# A nanobody against a Nocardia DUF4873 protein, mutant by mutant

A phenylalanine on a β-strand was the most distinctive residue of this site, an aromatic ring among polar and charged neighbours. It belonged to the target, a DUF4873 domain-containing protein from Nocardia, and the binder was a 124-residue nanobody.

Target sequence: MRRHGRPKPHHFDITVAADRHPDHDYTGPAVLDLPGAEYSVLATLTGHLDPIDGRYHWYGRLDPTETTTLPEPTRASAFLVLPGREPAAAHLTERDPWGNLRVTGIGTPPFALEA

Starting nanobody: QVKLEESGGGLVQAGGSLRLSCAASERNDDISYEAWFRQAPGAEREFVAVITRDSGKTYYADSVKGRFTISRDNAKVTVYLQMNNLKREDTAVYFCAVSLTSDDYRDPRDYDYWGQGTQVTVSS

Predicted complex (target, then binder):
């Protein structure tokens, strides 16, 4: 009960039903490019146009693909590269107890924005 | 406050080479990206190349990949752009720029300090 909300069903909130999880704009392989190292990851990414700054904000999770352990987040420059696309500047924010990394970025995302 | 000064521009024949330099007036440990942009007459300023301050990784616009190389000489605090196999489409004013926040290296709005530009003209 919660997330957004909850109300009576005719409000639309609905969560979810009407609210959706389209969840993510990309799920698939990617390369996390860090100083001195590259990691193959499974990326689950989404984003939105932020009305406060007028810029696109994207975010998601990077999972290790095999027994590889992903590093702890640092302030070092990070880039996320999807197959066939230009690198996007990324910020690593935290590593969860399962070894996945949370990632964010502002501006051009690593995935295509299509209608 | 960082002041940037480009040099090395000029007139060159198609297929030729030039090396641009960008000298900074002072060190700034908060710089994340050092980049080159260019602007042709009547066009918007476009991304050319970036080098990261912490690791020296480089990225290029598709139009210049394989022909241009960005580099940095830390001993002199100078960023270079080596331009080979120049084409008429490379004619533009070239600007160096630095970003303190590094959100989108392709977007001029993310760069905090800019040089005044140096003209590169590629003739037939």

All structures and binding effects here are model predictions, not experimental findings. Numbering runs sequentially along each chain, without an antibody scheme.

Initially, the binder's CDR1 and CDR2 met that ring, target Phe79, with CDR2 also reaching target Asp33 and Ser77. CDR3 stretched from the ring to target His91, Thr108 and Arg55. Each mutant was made from, and compared with, the best design so far, called the working design. Mutations always refer to the binder.

## 1. T52S + D107Y

Thr52 in CDR2 rested against target Phe79, and Asp107 in CDR3 formed a salt bridge with target Arg55. In this variant, the binder's predicted hold was far weaker, and the starting design stayed. No reliable pose emerged. Losing a methyl group by the ring or a charge by the arginine could each have been responsible.

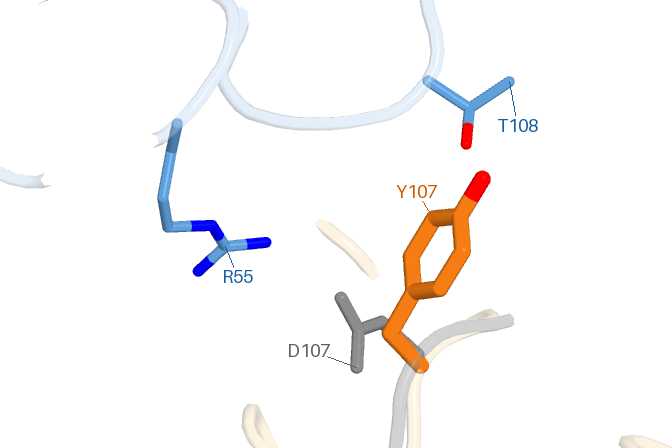
D107Y overlaid on the earlier pose near target Arg55 and Thr108, with the old side chain gray, the new one orange and target residues blue. Each close-up shows one of several predicted models, with close polar atoms joined by dashes; the text goes by what most predictions agree on, which may be fewer bonds.

## 2. Y33F + D110N

Tyr33 in CDR1 lay against target Phe79, while Asp110 in CDR3 paired with target Arg55. With these mutations introduced, binding was predicted to weaken, so neither was kept. Phe33 kept the ring contact and added target Ala89. However, Asn110 only hydrogen-bonded to Arg55, and binder Asp107 lost its salt bridge too, suggesting that poorer charge pairing was the cost.

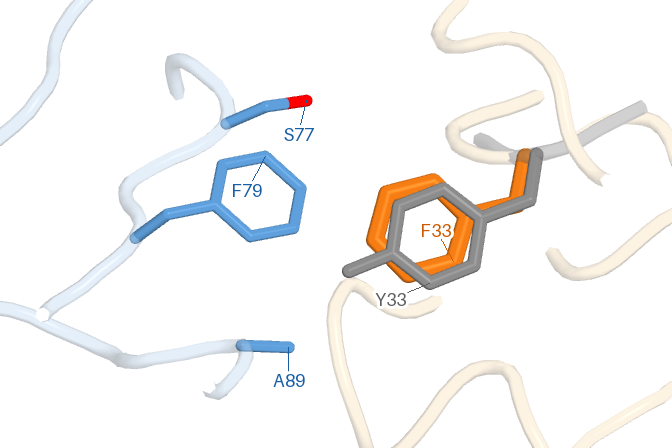
Y33F beside target Ser77, Phe79 and Ala89.

## 3. S55T + Y59I + S102T + Y105S

In CDR2, Ser55 touched target Pro35 and Tyr59 hydrogen-bonded to target Asp33. In CDR3, Ser102 grazed target Ala89 and His91, and Tyr105 bonded to the target backbone at Pro87. Both tyrosines also lay against Phe79 and Pro87.

In the model, this set left the binder far worse at binding, and it was dropped. The complex could not be placed with confidence, plausibly because so much aromatic surface went at once.

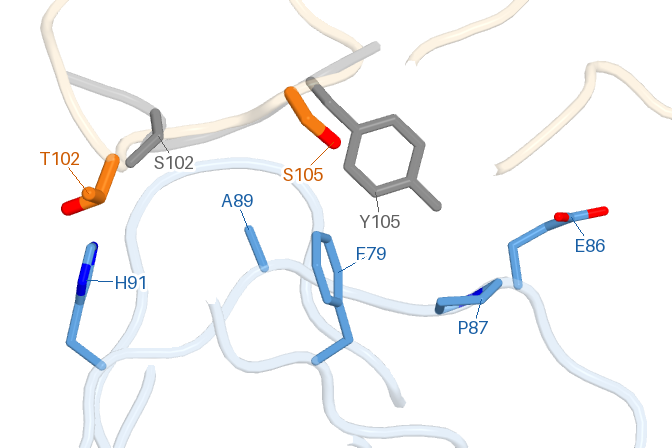
Y105S and S102T overlaid on the earlier pose near target Phe79, Pro87, Ala89 and His91.

## 4. D54V + K57R

In CDR2, Asp54 hydrogen-bonded to the side chain and backbone of target Ser77, and Lys57 formed a salt bridge with target Asp33. This variant's computed hold was much weaker, and it was set aside. No dependable pose was found. Arginine preserves the charge whereas valine cannot make aspartate's hydrogen bonds, so D54V was the likelier cause.

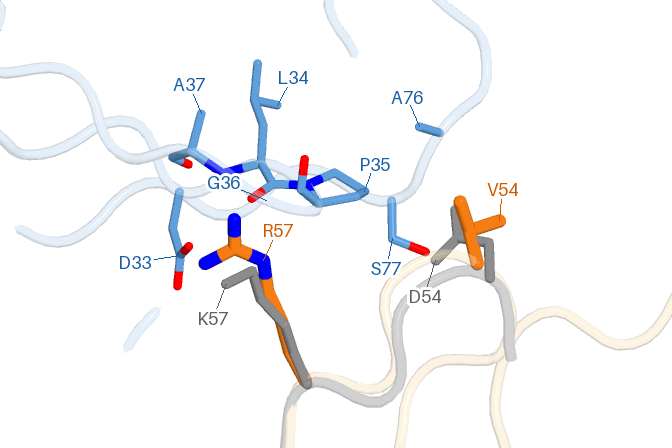
K57R and D54V overlaid on the earlier pose near target Asp33, Pro35 and Ser77.

## 5. R109K

Arg109 in CDR3 sat close to target Arg55, positive beside positive. With lysine introduced, binding was expected to stay about the same, and the working design was retained. Lys109 made no lasting target contact, while binder Asp103 gained a salt bridge to Arg55. Position 109 seemed indifferent to which basic residue it held.

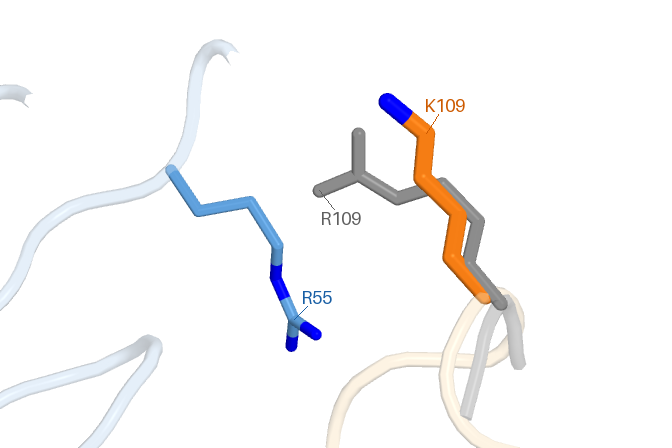
R109K near target Arg55.

## 6. Y33F + Y59F + R106L + D110G

Tyr33 and Tyr59 flanked target Phe79, with Tyr59 also bonding to target Asp33. Arg106 in CDR3 touched target Thr108 and bonded to the Pro87 backbone, and Asp110 paired with target Arg55.

These changes left the modelled binder worse at binding and were discarded. The phenylalanines kept their packing, but the bond to Asp33 vanished, and Leu106 and Gly110 only brushed the target. A new salt bridge from binder Asp103 to Arg55 apparently could not offset the polar losses.

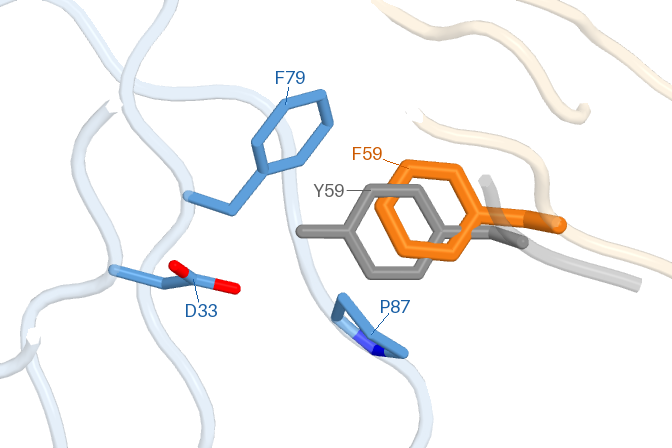
Y59F beside target Asp33, Phe79 and Pro87.

## 7. Y105G

Tyr105 lay against target Phe79 and Pro87 and hydrogen-bonded to the proline's backbone. In the Y105G variant, the predicted hold was far weaker, so tyrosine stayed. The model found no convincing pose. As a lone mutation, this showed that the position mattered: glycine probably both emptied a packed space and loosened CDR3.

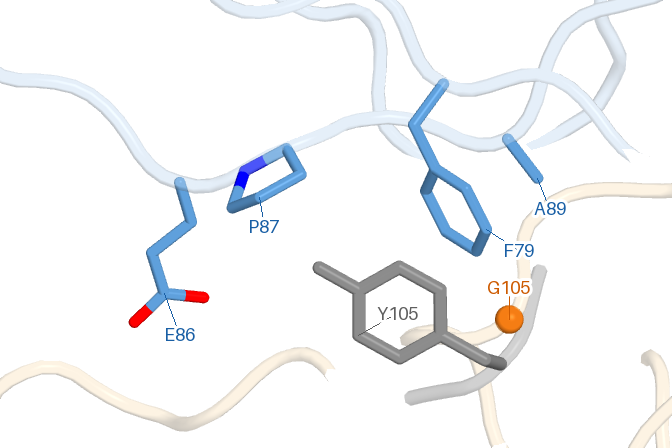
Y105G beside target Phe79, Glu86, Pro87 and Ala89.

## 8. T52S + D103N + D104E + D110N

Thr52 touched target Phe79, and Asp110 paired with target Arg55. In CDR3, Asp103 bonded to target His91 and touched Ile106, while Asp104 lay on target Gly107 and bonded to the backbone and side chain of Thr108.

With all four introduced, binding was predicted to weaken sharply, and the mutant was rejected. Without a trustworthy pose, no single cause could be identified, though even conservative swaps can disturb closely fitted contacts.

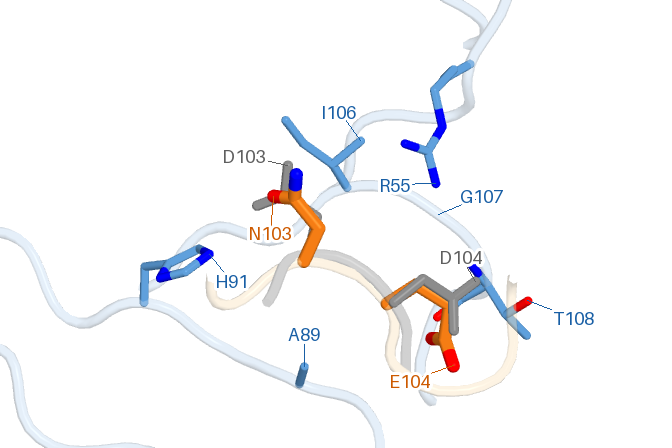
D104E and D103N overlaid on the earlier pose near target His91, Ile106, Gly107 and Thr108.

## 9. D104S

Asp104 held the target's Gly107–Thr108 loop through packing and hydrogen bonds. In the model, serine left the binder worse at binding, so aspartate remained. Ser104 merely skimmed target Arg55 and Ile106. Binder Asp103 lost its bond to His91, and binder Arg106 moved from Thr108 to Glu86, which binder Lys65 released. Aspartate's particular reach and charge likely kept this stretch of CDR3 in register.

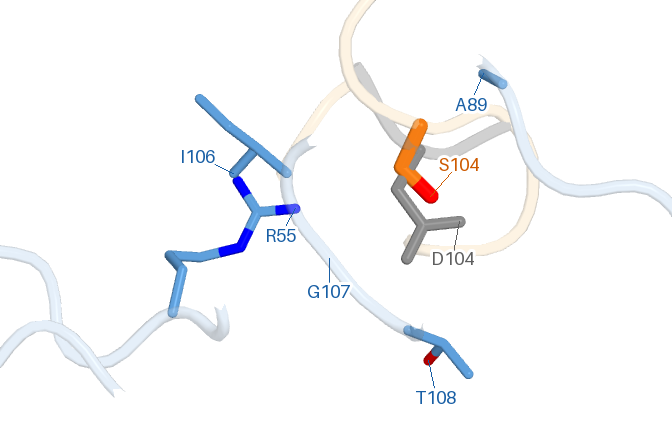
D104S near target Arg55, Ile106, Gly107 and Thr108.

## 10. I31T + K57R

Ile31 in CDR1 had no persistent target contact, and Lys57 paired with target Asp33. In this variant, the predicted hold was stronger, and it became the working design.

Thr31 also stayed clear of the target. Arg57 kept the salt bridge, added hydrogen bonds to the backbone of target Asp33 and Ser77, and lay against Pro35, Ser77 and Phe79. Its broad guanidinium group probably explained the gain, although it was not tested alone. This also strengthened the case against D54V in mutant 4.

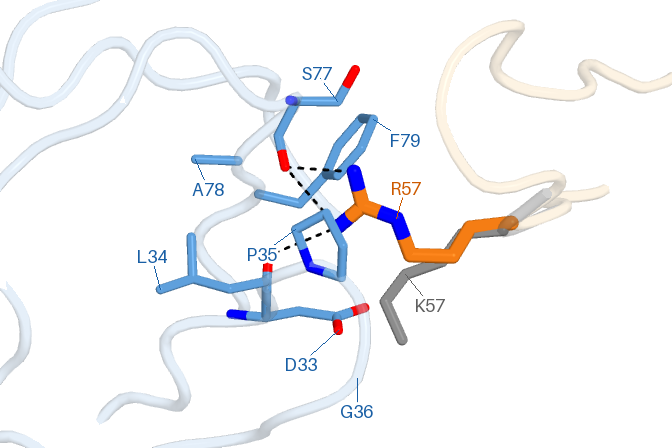
K57R among target Asp33, Pro35, Ser77 and Phe79.

## 11. D103I + Y105W

Asp103 bonded to target His91 and touched Ile106, while Tyr105 met target Phe79 and Pro87. With this pair introduced, computed binding weakened greatly, and neither was adopted. Ile103 still touched Ile106 and Trp105 still met Phe79 and Pro87, but the hydrogen bonds to His91 and the Pro87 backbone were gone. Either loss might have mattered.

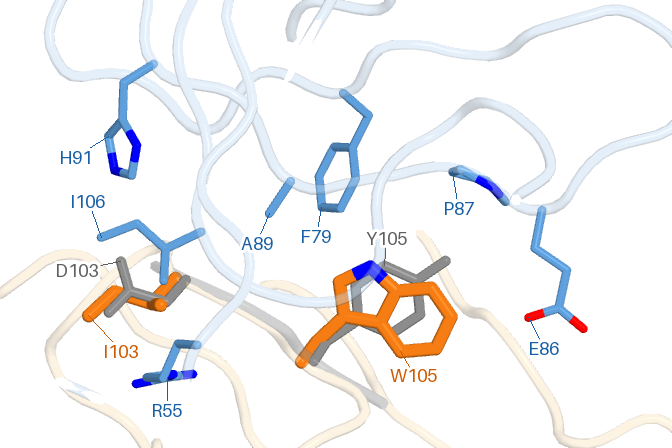
Y105W and D103I near target Phe79, Pro87, His91 and Ile106.

## 12. D103N

Asp103 again offered a hydrogen bond to target His91 and packing against Ile106. In the model, asparagine left the binder better at binding, and it joined the working design. Asn103 made the same contacts, so these did not explain the gain. A neutral amide may be cheaper to bury beside isoleucine, or may ease repulsion within an aspartate-rich loop.

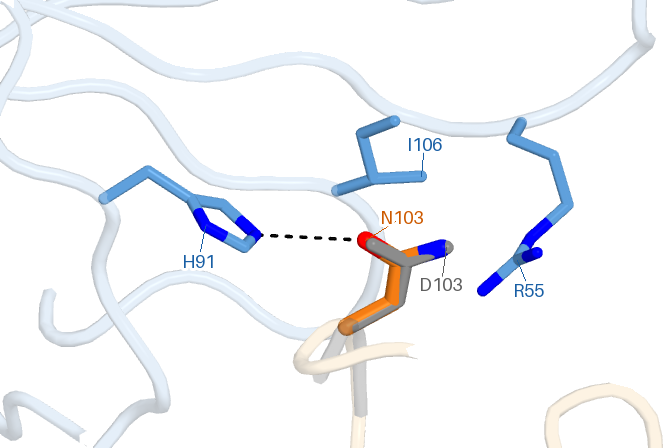
D103N beside target Arg55, His91 and Ile106.

## 13. Y33V + N103Y + R106N + D110E

Tyr33 touched target Phe79, Asn103 bonded to target His91, Arg106 rested on target Thr108, and Asp110 paired with target Arg55. This variant's modelled hold was far weaker, and it was abandoned. No credible pose resulted. Shrinking the side chain at 33 or crowding His91 with tyrosine were possible, unseparated causes.

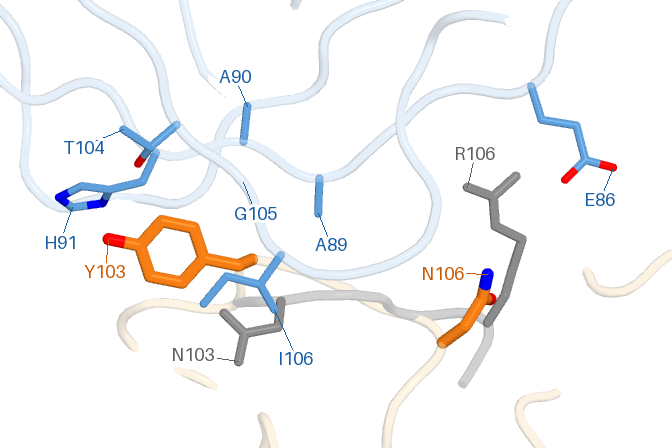
N103Y and R106N near target Glu86, Ala89, His91 and Ile106.

## 14. R57W + Y105L

Arg57 engaged target Asp33, Pro35, Ser77 and Phe79, while Tyr105 touched Phe79 and bonded to the Pro87 backbone. With these replacements, binding was predicted to weaken, so the working design stood. Trp57 hydrogen-bonded to Asp33 and met Phe79 and Pro87, but offered no salt bridge. Leu105 touched only Phe79, and binder Tyr59 lost Asp33 and Phe79. Nonpolar bulk seemed a poor substitute for the lost polar contacts.

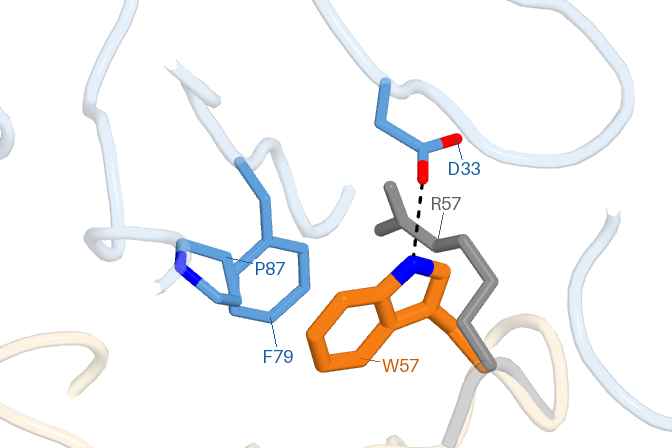
R57W near target Asp33, Phe79 and Pro87, with the old binder overlaid on the new pose.

## 15. Y33W + T52I + Y59L + Y105W

All four original residues touched target Phe79. Tyr59 also met target Pro87 and bonded to Asp33, and Tyr105 bonded to the Pro87 backbone. In the model, this combination left the binder better at binding, and it became the working design.

Trp33 covered Phe79 and Ala89, Ile52 met Phe79, and Leu59 kept only Pro87. Trp105 lay against target Glu86 and held the backbone bond it had lacked in mutant 11. Larger nonpolar groups at 33 and 52 may have taken over the packing around Phe79, but the credit belonged to the set.

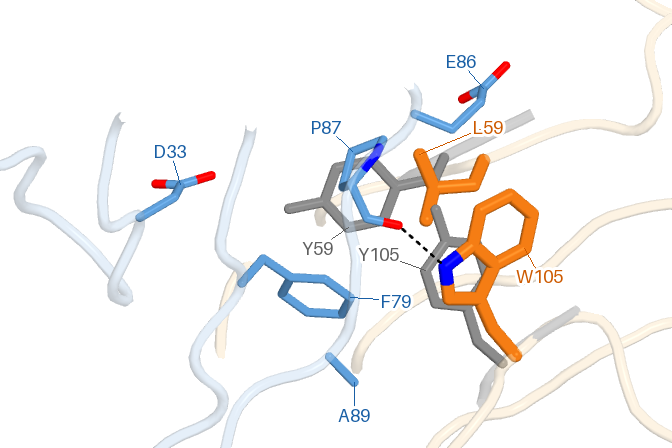
Y105W and Y59L near target Asp33, Phe79, Glu86 and Pro87.

## 16. T31I + D54H + L59S + S102N

By now Thr31 hydrogen-bonded to target Arg75. Asp54 bonded to target Ser77, Leu59 touched target Pro87, and the backbone of Ser102 bonded to target His91.

This variant's predicted hold was much weaker, and it was not kept. His54 bonded to target Asp33 instead of Ser77, Ser59 bonded to Glu86, and Asn102 added a bond to the Ala90 backbone. Ile31 lost Arg75, and binder Arg57 left Phe79. The new contacts probably reflected a displaced CDR2 rather than a closer fit.

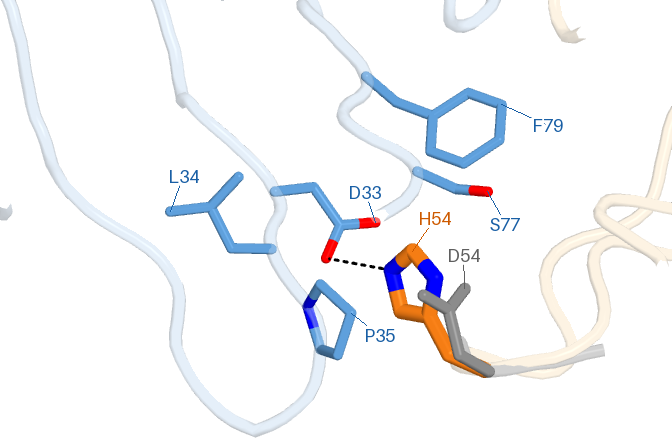
D54H near target Asp33, Pro35, Ser77 and Phe79, with the old binder overlaid on the new pose.

## 17. D104K + D110G

Asp104 bonded to target Thr108, and Asp110 paired with target Arg55. With both replaced, binding was expected to weaken drastically, so the aspartates stayed. The pose was left uncertain. Removing acids and adding a lysine near Arg55 plausibly turned attraction into repulsion.

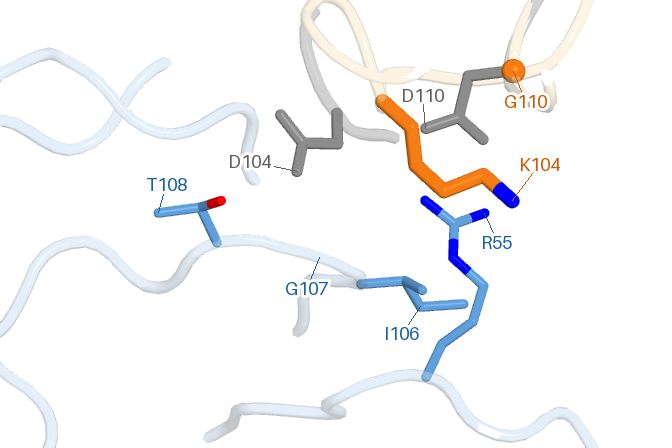
D104K and D110G overlaid on the earlier pose near target Arg55, Gly107 and Thr108.

## 18. I52D

Ile52 rested against target Phe79. In the model, aspartate left the binder worse at binding, and isoleucine was retained. Asp52 still touched the ring and gained a hydrogen bond to target Ser77, which probably did not repay the cost of burying a charge against a nonpolar surface.

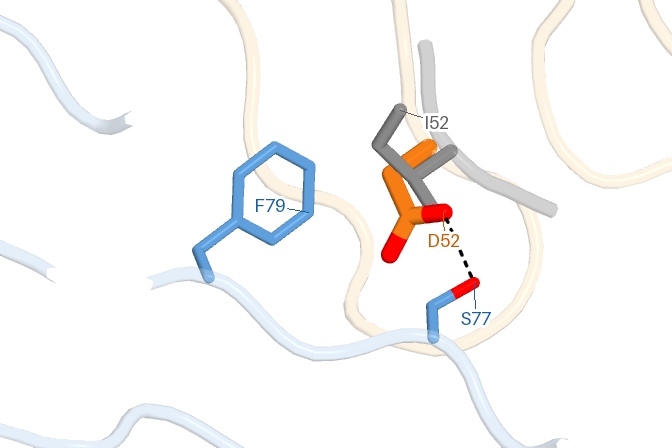
I52D beside target Ser77 and Phe79.

## The final design

Mutant 15 was the best overall, carrying I31T + Y33W + T52I + K57R + Y59L + D103N + Y105W. It was predicted to bind far better than the starting nanobody, with a confidently modelled interface.

Final nanobody: QVKLEESGGGLVQAGGSLRLSCAASERNDDTSWEAWFRQAPGAEREFVAVIIRDSGRTLYADSVKGRFTISRDNAKVTVYLQMNNLKREDTAVYFCAVSLTSNDWRDPRDYDYWGQGTQVTVSS

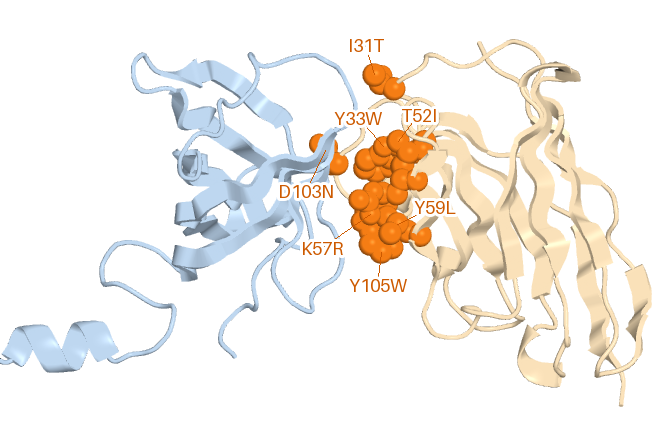
The final complex, with the target pale blue, the binder pale orange and side chains that differ from the start as orange spheres.

## What this target wants from a binder

The predictions favored nonpolar cover for target Phe79, Pro87 and Ala89, supplied together by binder Trp33, Ile52 and Leu59. Binder position 105 suited a large aromatic residue able to hydrogen-bond to the Pro87 backbone.

Around that centre, they favored well-matched polar side chains: arginine at 57 for target Asp33, aspartate at 54 for Ser77, asparagine at 103 for His91, aspartate at 104 for Thr108, and aspartates at 107 and 110 for Arg55. The clearest evidence concerned 103, 104 and 105, each changed alone. The choices at 54, 57, 107 and 110 were inferred from combined mutations.

The predictions disfavored a charge at binder position 52, glycine at 105 and serine at 104. Mutants with bulky replacements at 54 or 103, or with less negative charge facing target Arg55 from 107 and 110, also fared poorly. Extra contacts were of little predicted value when they displaced these pairings.